The target is a uracil-DNA glycosylase from Gammaproteobacteria, a repair enzyme that removes uracil from DNA. The site is a largely helical surface where a stretch near the N-terminus lies beside a helix rich in acidic residues, and the binder is a nanobody (VHH).

Target sequence: MELKDFITDPSWQSRLEHYWPSAEAQRLAAFLAQEIAQKQTILPAQADWFRALNLTPYEQVKVVIVGQDPYPTPGHAHGLSFSVDASVSPLPKSLKNIFQELNDDIGQCPINGDLSGWASQGVLLLNRVLTLRANQSNSHQGQGWETLTEQIIDQLNDHHHKLVFILWGKPAQQLQRLIEPRHLCLCSAHPSPLSAYRGFWGSKPFSQANDWLASQGLTAINWA

Starting nanobody sequence: QLQLQESGPGLVKPSETLSLTCTVSGGSVGAGREYWGWIRQPPGKGLEWIGHIYSATLTYYNPSLENRVTISVDTSKNQFSLKLSSVTAADTAVYYCARLIKYRGKGRGTAVRGQGTLVTVSS

Structure prediction before any mutation:
């Protein structure tokens, strides 16, 4: 199976063409093929694995929100970090906290958990690991997705605009070493209920992202 | 100013593993978007690309050798290494480490190369 065929956006196809011949790309593809052959339930659906890239072309990226891996609950993950289908209720706990901080920060939030409206405006909603086994958080950690997503971050360093990277929690913040200083990194505790009290509340990343974009004459993100 | 120096045993027995190290001075193997690699020249033959590593993260191997070759980086020692397993007499060659011309887009070649080291595979 050719993983690259699931990236349909031409800009990302071009930016990642160097990655696919590598031994690392071949190992990731082999791992996923083995998971499919073993009839594992892999989330999200294969058509959604690269949905973040397909919805947010390289040149359109303004803000990057980094997640760890997909929601493990069947029916939740659809290929965008933190996002769920509009029909999902109640919202996952981290997303509920994200919307609470958004409302405190700018006075509005989305009406449901589908964040594709953010993606269409240039928010790259990228998980470090793009798949997992259903009901098994972190089950595909360390299998090679991280190498690909680090290549994505490296390509974004060359962006003609000064981007915003929103890095919640220590694992996402490790990516800061890969991000060139001209880009803005907004770091805080993770929005999970277990960590939000340690500095996620009041962090106001949404207004700060828009201030950064405005300083460059770029259209702000309508986070609502 | 960039200099590369190969080191390792010059004699390897058949079926064993050939192991070479390249020490880099005047540059950094772990930074940037650069390709660090190994080439060899068997007696009476042309140069053959073995493989390379991009920025200590992505590895690329000659398909004819890929099941026997490993290239790795030690950024703390500013070195990169070659291991070629299950060697035969056909692996006797002068081995060179090199910085290769940037691979993004088209073009391959050697920008800087070490002096080379002869490795003989013999009983």
């Amino acid at each position: 199976m050719e993983l690259k065929d699931f990236i349909t956006d031409p800009s990302w196809q071009s930016r990642l063409e160097h990655y696919w011949p590598s031994a690392e790309a071949q190992r990731l593809a082999a791992f996923l093929a083995q998971e499919i052959a073993q009839k594992q339930t892999i989330l999200p659906a294969q058509a959604d694995w690269f949905r973040a890239l397909n919805l947010t072309p390289y040149e359109q990226v303004k803000v990057v929100i980094v997640g760890q891996d997909p929601y493990p609950t069947p029916g939740h993950a659809h290929g965008l970090s933190f996002s769920v289908d509009a029909s999902v209720s109640p919202l996952p706990k981290s997303l509920k906290n994200i919307f609470q901080e958004l409302n405190d920060d700018i006075g509005q939030c989305p009406i449901n958990g589908d964040l594709s409206g953010w993606a269409s405006q240039g928010v790259l909603l990228l998980n470090r690991v793009l798949t997992l086994r259903a009901n098994q958080s972190n089950s595909h950690q360390g299998q090679g997705w991280e190498t690909l997503t680090e290549q994505i971050i490296d390509q974004l360093n060359d962006h003609h605009h000064k981007l915003v990277f929103i890095l919640w929690g220590k694992p996402a913040q490790q990516l800061q070493r890969l991000i060139e200083p001209r880009h803005l990194c907004l770091c805080s505790a993770h929005p999970s209920p277990l960590s939000a009290y340690r500095g996620f509340w009041g962090s106001k990343p949404f207004s700060q992202a828009n201030d950064w974009l405005a300083s460059q004459g770029l259209t702000a993100i309508n986070w609502a | 100013q960039l200099q590369l120096q190969e080191s390792g045993p010059g004699l390897v027995k058949p079926s064993e593993t050939l192991s070479l190290t390249c020490t880099v001075s005047g540059g950094s193997v772990g930074a940037g978007r650069e390709y660090w690699g190994w080439i060899r020249q068997p007696p009476g033959k042309g140069l053959e690309w073995i493989g390379h590593i991009y920025s200590a993260t992505l590895t690329y191997y000659n398909p004819s050798l890929e099941n026997r070759v490993t290239i790795s980086v030690d950024t703390s020692k500013n070195q990169f290494s070659l291991k070629l397993s299950s060697v035969t007499a056909a692996d006797t060659a002068v081995y060179y480490c090199a910085r290769l011309i940037k691979y993004r887009g088209k073009g391959r070649g050697t920008a800087v190369r070490g002096q080379g080291t002869l490795v003989t595979v013999s009983s």

All structures and binding effects described here are computed predictions, and none has been measured. Residues are numbered sequentially along each chain, not by an antibody scheme.

In the starting model, Arg33 of the binder's CDR1 meets the acidic helix, while CDR2 residues Tyr54 and Leu58 through Tyr61 lie along the target from His18 to Glu24. Each step is made on, and compared with, the best design so far, called the reference.

Step 1 is R33Y. Binder Arg33 forms salt bridges with target Asp154 and Asp158 and a hydrogen bond to the Asp154 backbone. Computed binding goes down sharply, and the change is dropped. The variant cannot be placed reliably on the target, probably because a neutral aromatic ring cannot replace a positive charge between carboxylates.

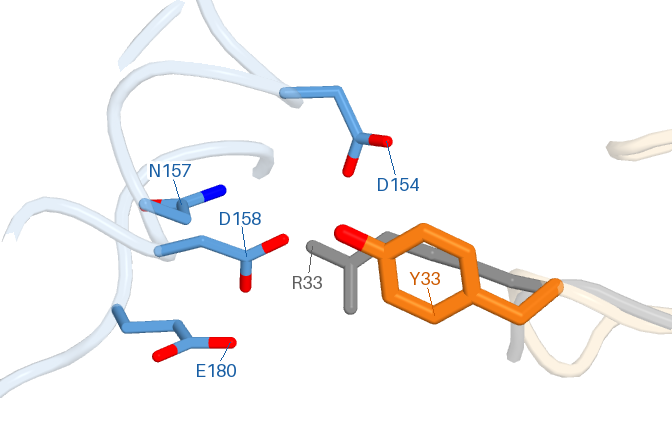
R33Y laid onto the reference pose, with the old side chain in gray, the new one in orange, and target Asp154, Asn157, Asp158 and Glu180 in blue. In every panel, a dashed line is a polar contact in that particular model; the discussion ignores those that don't recur across predictions.

Step 2, T57N, alters a CDR2 threonine that only grazes target Glu24, Thr147 and Gln151. Predicted binding is essentially unchanged, so the reference stands. Asn57 makes a hydrogen bond to target Gln151, which may be worth little more than the bonds to water that it replaces.

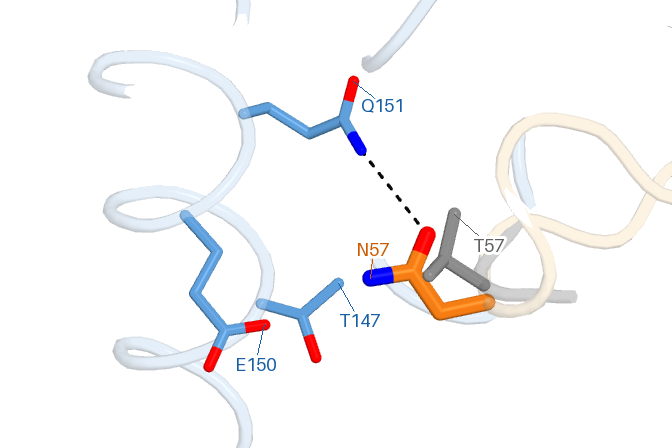
T57N with target Thr147, Glu150 and Gln151.

In step 3, L58N replaces the neighbouring leucine, which nestles among target Tyr19, Ser22, Glu24 and Gln151. The variant ranks far lower and is set aside. No dependable model of its complex emerges. Asparagine is close to leucine in size but polar, which suggests that this spot favors nonpolar packing.

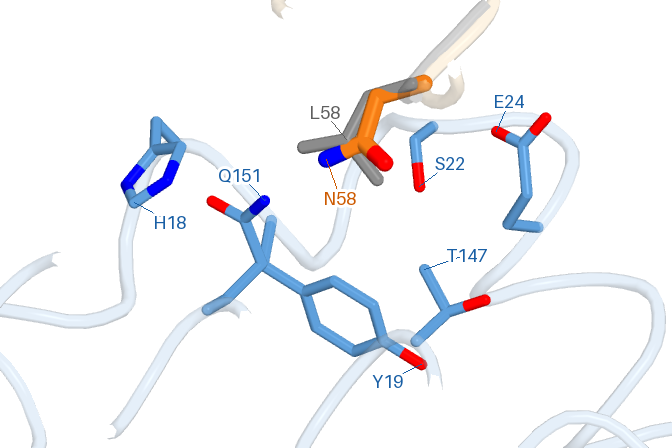
L58N laid onto the reference pose, among target Tyr19, Ser22, Glu24 and Gln151.

Step 4, T57R, returns to the threonine at the fringe of target Glu24, Thr147 and Gln151. The change is predicted to improve binding, and this variant becomes the reference. Arg57 forms a salt bridge with target Glu150, although it also approaches the like charge of target Arg177. Its length and charge apparently supply a pairing that neither threonine nor asparagine can offer, enough to outweigh any repulsion.

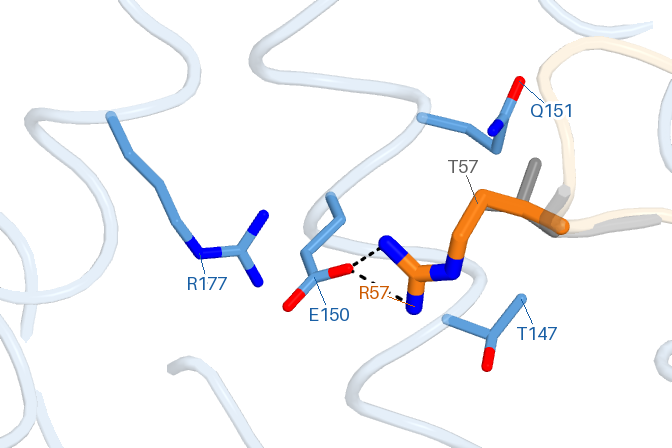
T57R with target Thr147, Glu150, Gln151 and Arg177.

Step 5 makes Y61L in CDR2, where the tyrosine rests against target Ala23. The variant ranks about level with the reference and is not kept. Leu61 has no persistent contact with the target, so the packing against Ala23 seems to contribute little.

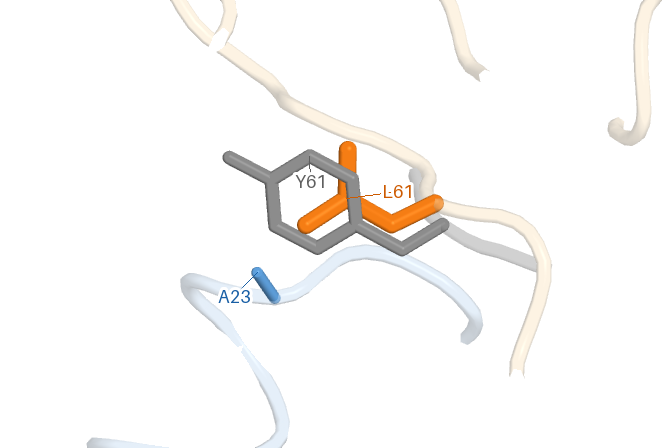
Y61L beside target Ala23.

Step 6, A31S, adds a hydroxyl to a CDR1 alanine that makes no lasting contact with the target. Computed binding stays about the same, and Ala31 remains. The serine finds no partner either, consistent with a position outside the interface.

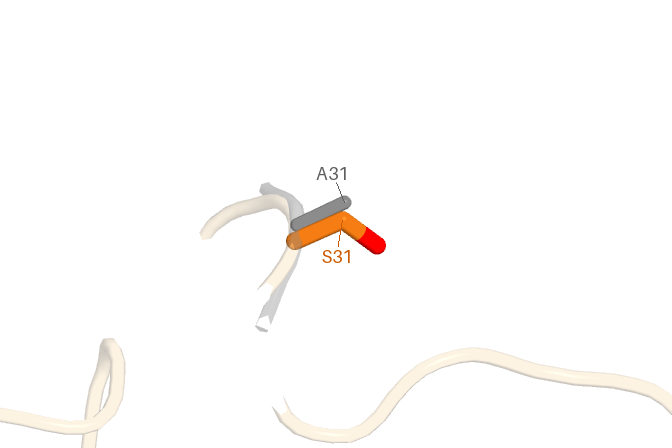
A31S, with no target residue near enough to be drawn.

Step 7 combines Y60L+Y61F. Binder Tyr60 hydrogen-bonds to the backbone of target His18 and lies against the loop residues Pro21 and Ser22, while Tyr61 touches target Ala23. Predicted binding is greatly reduced, and both tyrosines stay. The variant's position on the target is uncertain. Since position 61 tolerates leucine, the loss of the Tyr60 ring and hydroxyl is the likelier cause, but this step does not separate the two changes.

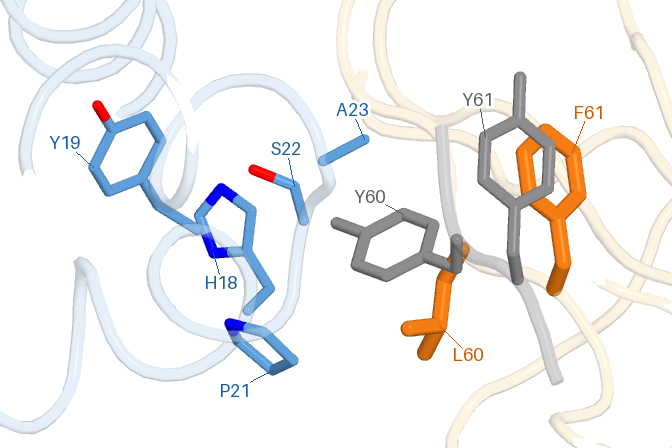
Y60L+Y61F with target His18, Tyr19, Pro21, Ser22 and Ala23.

Step 8 is Y54H+T59Q, also in CDR2. Binder Tyr54 leans on target His18. Binder Thr59 makes a backbone-to-backbone hydrogen bond with target Ala23 and bonds to target Glu24 through both backbone and side chain. The pair is predicted to impair binding severely and is discarded. The modelling gives no trustworthy arrangement from which to read new contacts. The smaller histidine may pack less well, or the longer glutamine may disturb the close backbone pairing, and neither can be singled out.

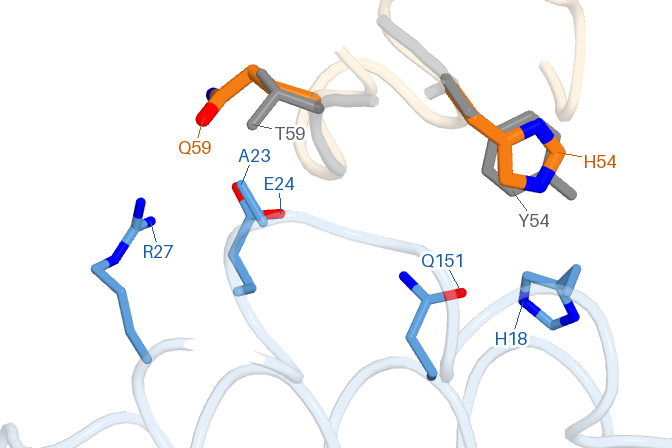
Y54H+T59Q with target His18, Ala23, Glu24, Arg27 and Gln151.

Step 9 moves to CDR3 with T110I, at a threonine that has no stable partner on the target. Predicted binding holds roughly steady, and the reference is retained. Ile110 does not engage the target either, so its added nonpolar surface presumably goes unused.

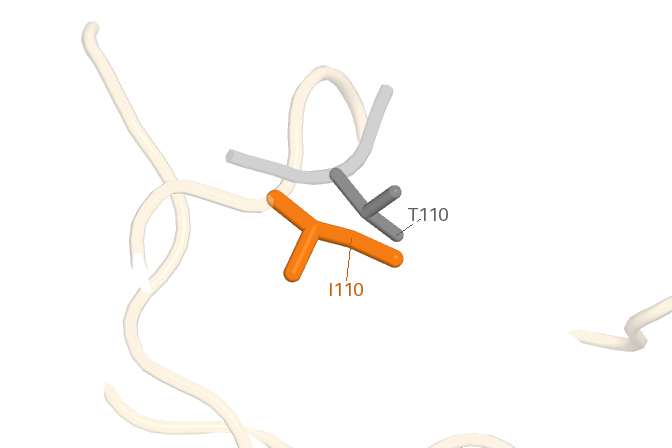
T110I, with no target residue within drawing distance.

Step 10, G32R, puts a long, charged side chain on a CDR1 glycine that has no sustained target contact. Computed binding goes up by a wide margin, and the new reference carries G32R+T57R. Arg32 forms salt bridges with target Asp154 and Glu180, hydrogen-bonds to the Asp154 backbone and lies against Asn157. The likely explanation is that the acidic patch already used by binder Arg33 has enough room and negative charge for another arginine.

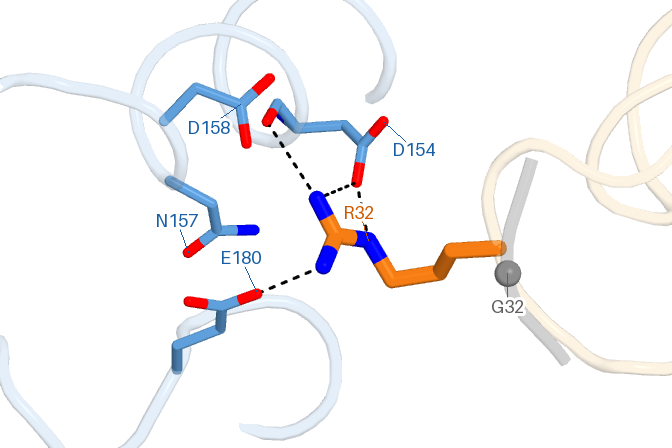
G32R with target Asp154, Asn157, Asp158 and Glu180.

In step 11, E34S removes a negative charge from CDR1, at a residue with no regular contact across the interface. The ranking is about the same, and the change is not adopted. Ser34 likewise has no steady partner, and removing this charge seems to matter little by itself, even next to the CDR1 arginines.

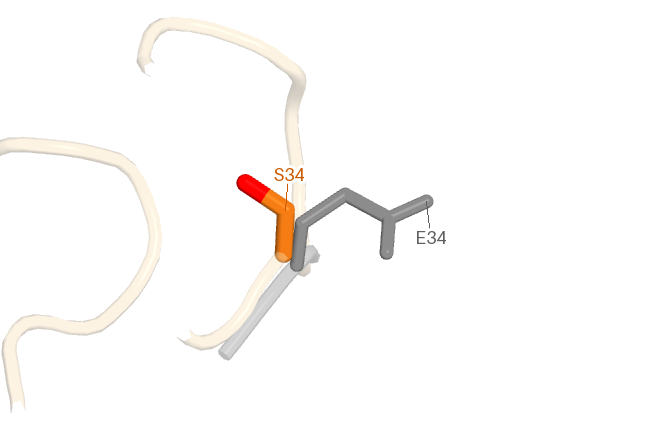
E34S, with no target residue close enough to show.

Step 12 is L58T, at the leucine that sits against target Tyr19, Ser22 and Gln151 in the current reference. Predicted binding is reduced drastically, so Leu58 stays. As with asparagine, the complex cannot be modelled with confidence. Both replacements are more polar than leucine and offer less hydrocarbon surface, which supports the inference that this position needs a sizeable nonpolar side chain.

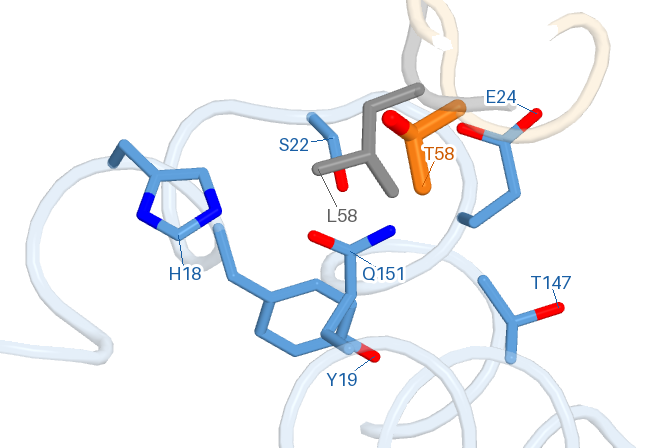
L58T among target Tyr19, Ser22, Glu24 and Gln151.

Step 13, R32L, exchanges the arginine that pairs with target Asp154 and Glu180 and touches Asn157. The variant ranks lower, and Arg32 is kept. Leu32 settles against target Leu178 but gives up the salt bridges and the hydrogen bond. Arginine thus outranks both glycine and leucine, suggesting that its charge and reach count for more than simply filling the space.

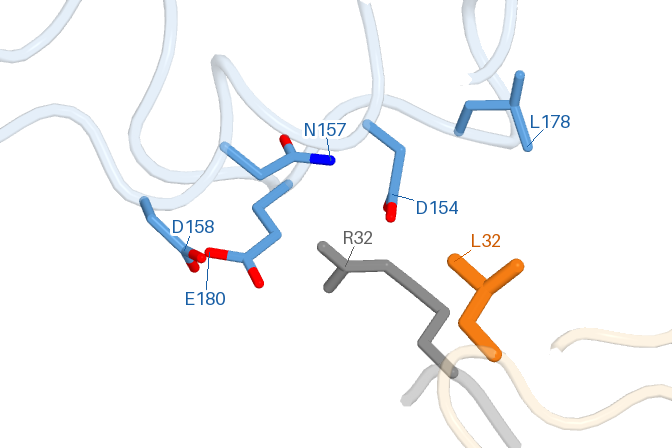
R32L with target Asp154, Asn157, Asp158, Leu178 and Glu180.

Step 14 pairs T59S+Y60A. Binder Thr59 hydrogen-bonds with target Ala23 and Glu24, and binder Tyr60 bonds to the backbone of target His18 while covering Pro21 and Ser22. Computed binding goes down, and the pair is not carried forward. Ser59 preserves the backbone bonds but lacks the side-chain bond to Glu24, and Ala60 touches only Pro21. Elsewhere, binder Leu58 gains contact with target Glu24, while Arg32 loses its bond to the target's Asp154 backbone and Tyr61 leaves Ala23. These scattered differences may reflect a small shift in how the nanobody sits.

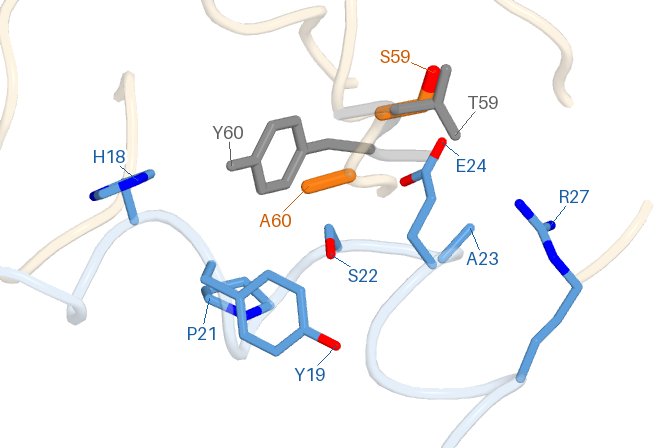
T59S+Y60A with target His18, Pro21, Ser22, Ala23 and Glu24.

Step 15 makes T59S alone, at the same threonine bonded to target Ala23 and Glu24. Predicted binding is practically unchanged, and the reference keeps Thr59. Here Ser59 reproduces the threonine's hydrogen bonds, including the side-chain bond to Glu24, so the methyl group appears dispensable. The decline in step 14 therefore points to Y60A, alone or in combination with the serine. The contacts do not explain why that pair costs less than Y60L+Y61F.

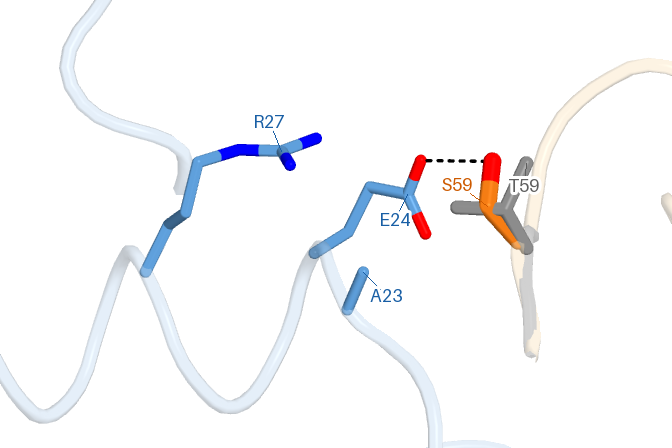
T59S with target Ala23, Glu24 and Arg27.

Step 16 is E34S+R108L, in CDR1 and CDR3 respectively, and neither original residue is in steady contact with the target. The pair is predicted to improve binding and enters the reference. Neither Ser34 nor Leu108 gains a lasting contact, so the contacts do not account for the result. Because E34S alone makes no clear difference in step 11, the gain probably depends on R108L, either by itself or together with Ser34.

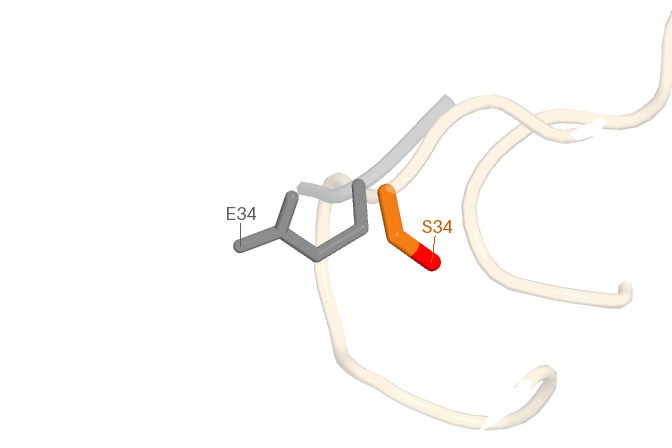
The E34S change of this pair, with no target residue near enough to appear.

The best design overall is that of step 16, which carries G32R+E34S+T57R+R108L. It ranks far higher than the start, and its interface is predicted with confidence. In this model binder Arg32 also reaches target Asp158, and binder Arg57 adds packing and a hydrogen bond with target Thr147.

Final nanobody sequence: QLQLQESGPGLVKPSETLSLTCTVSGGSVGARRSYWGWIRQPPGKGLEWIGHIYSARLTYYNPSLENRVTISVDTSKNQFSLKLSSVTAADTAVYYCARLIKYRGKGLGTAVRGQGTLVTVSS

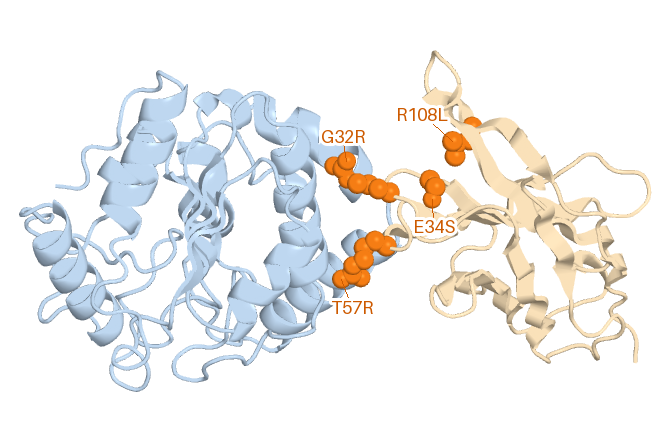
The whole final complex, with the target in pale blue, the binder in pale orange and the side chains that differ from the start as orange spheres.

Against this target, the predictions favor a binder that brings long, positively charged side chains to the acidic surface. Arginines at binder positions 32 and 33 serve the cluster of target Asp154, Asp158 and Glu180, and another at 57 reaches Glu150. Placement seems to matter more than overall charge, since the best design gives up an arginine at 108 that has no target partner.

Along the target's N-terminal stretch, the predictions favor a closely fitted CDR2. That means a nonpolar leucine at 58, a small hydroxyl-bearing threonine or serine at 59 that preserves the backbone pairing, and probably tyrosine at 60 against the target's Pro21 and Ser22. Tyr54 is prudent to keep, though it is never changed alone. Positions 31, 61 and 110 tolerate the single changes tried, and Ser34 with Leu108 is favored for reasons the contacts leave open. The changes to avoid are those that swap the CDR1 arginines for neutral residues, put a small polar side chain at 58, remove the ring at 60, or combine His54 with Gln59.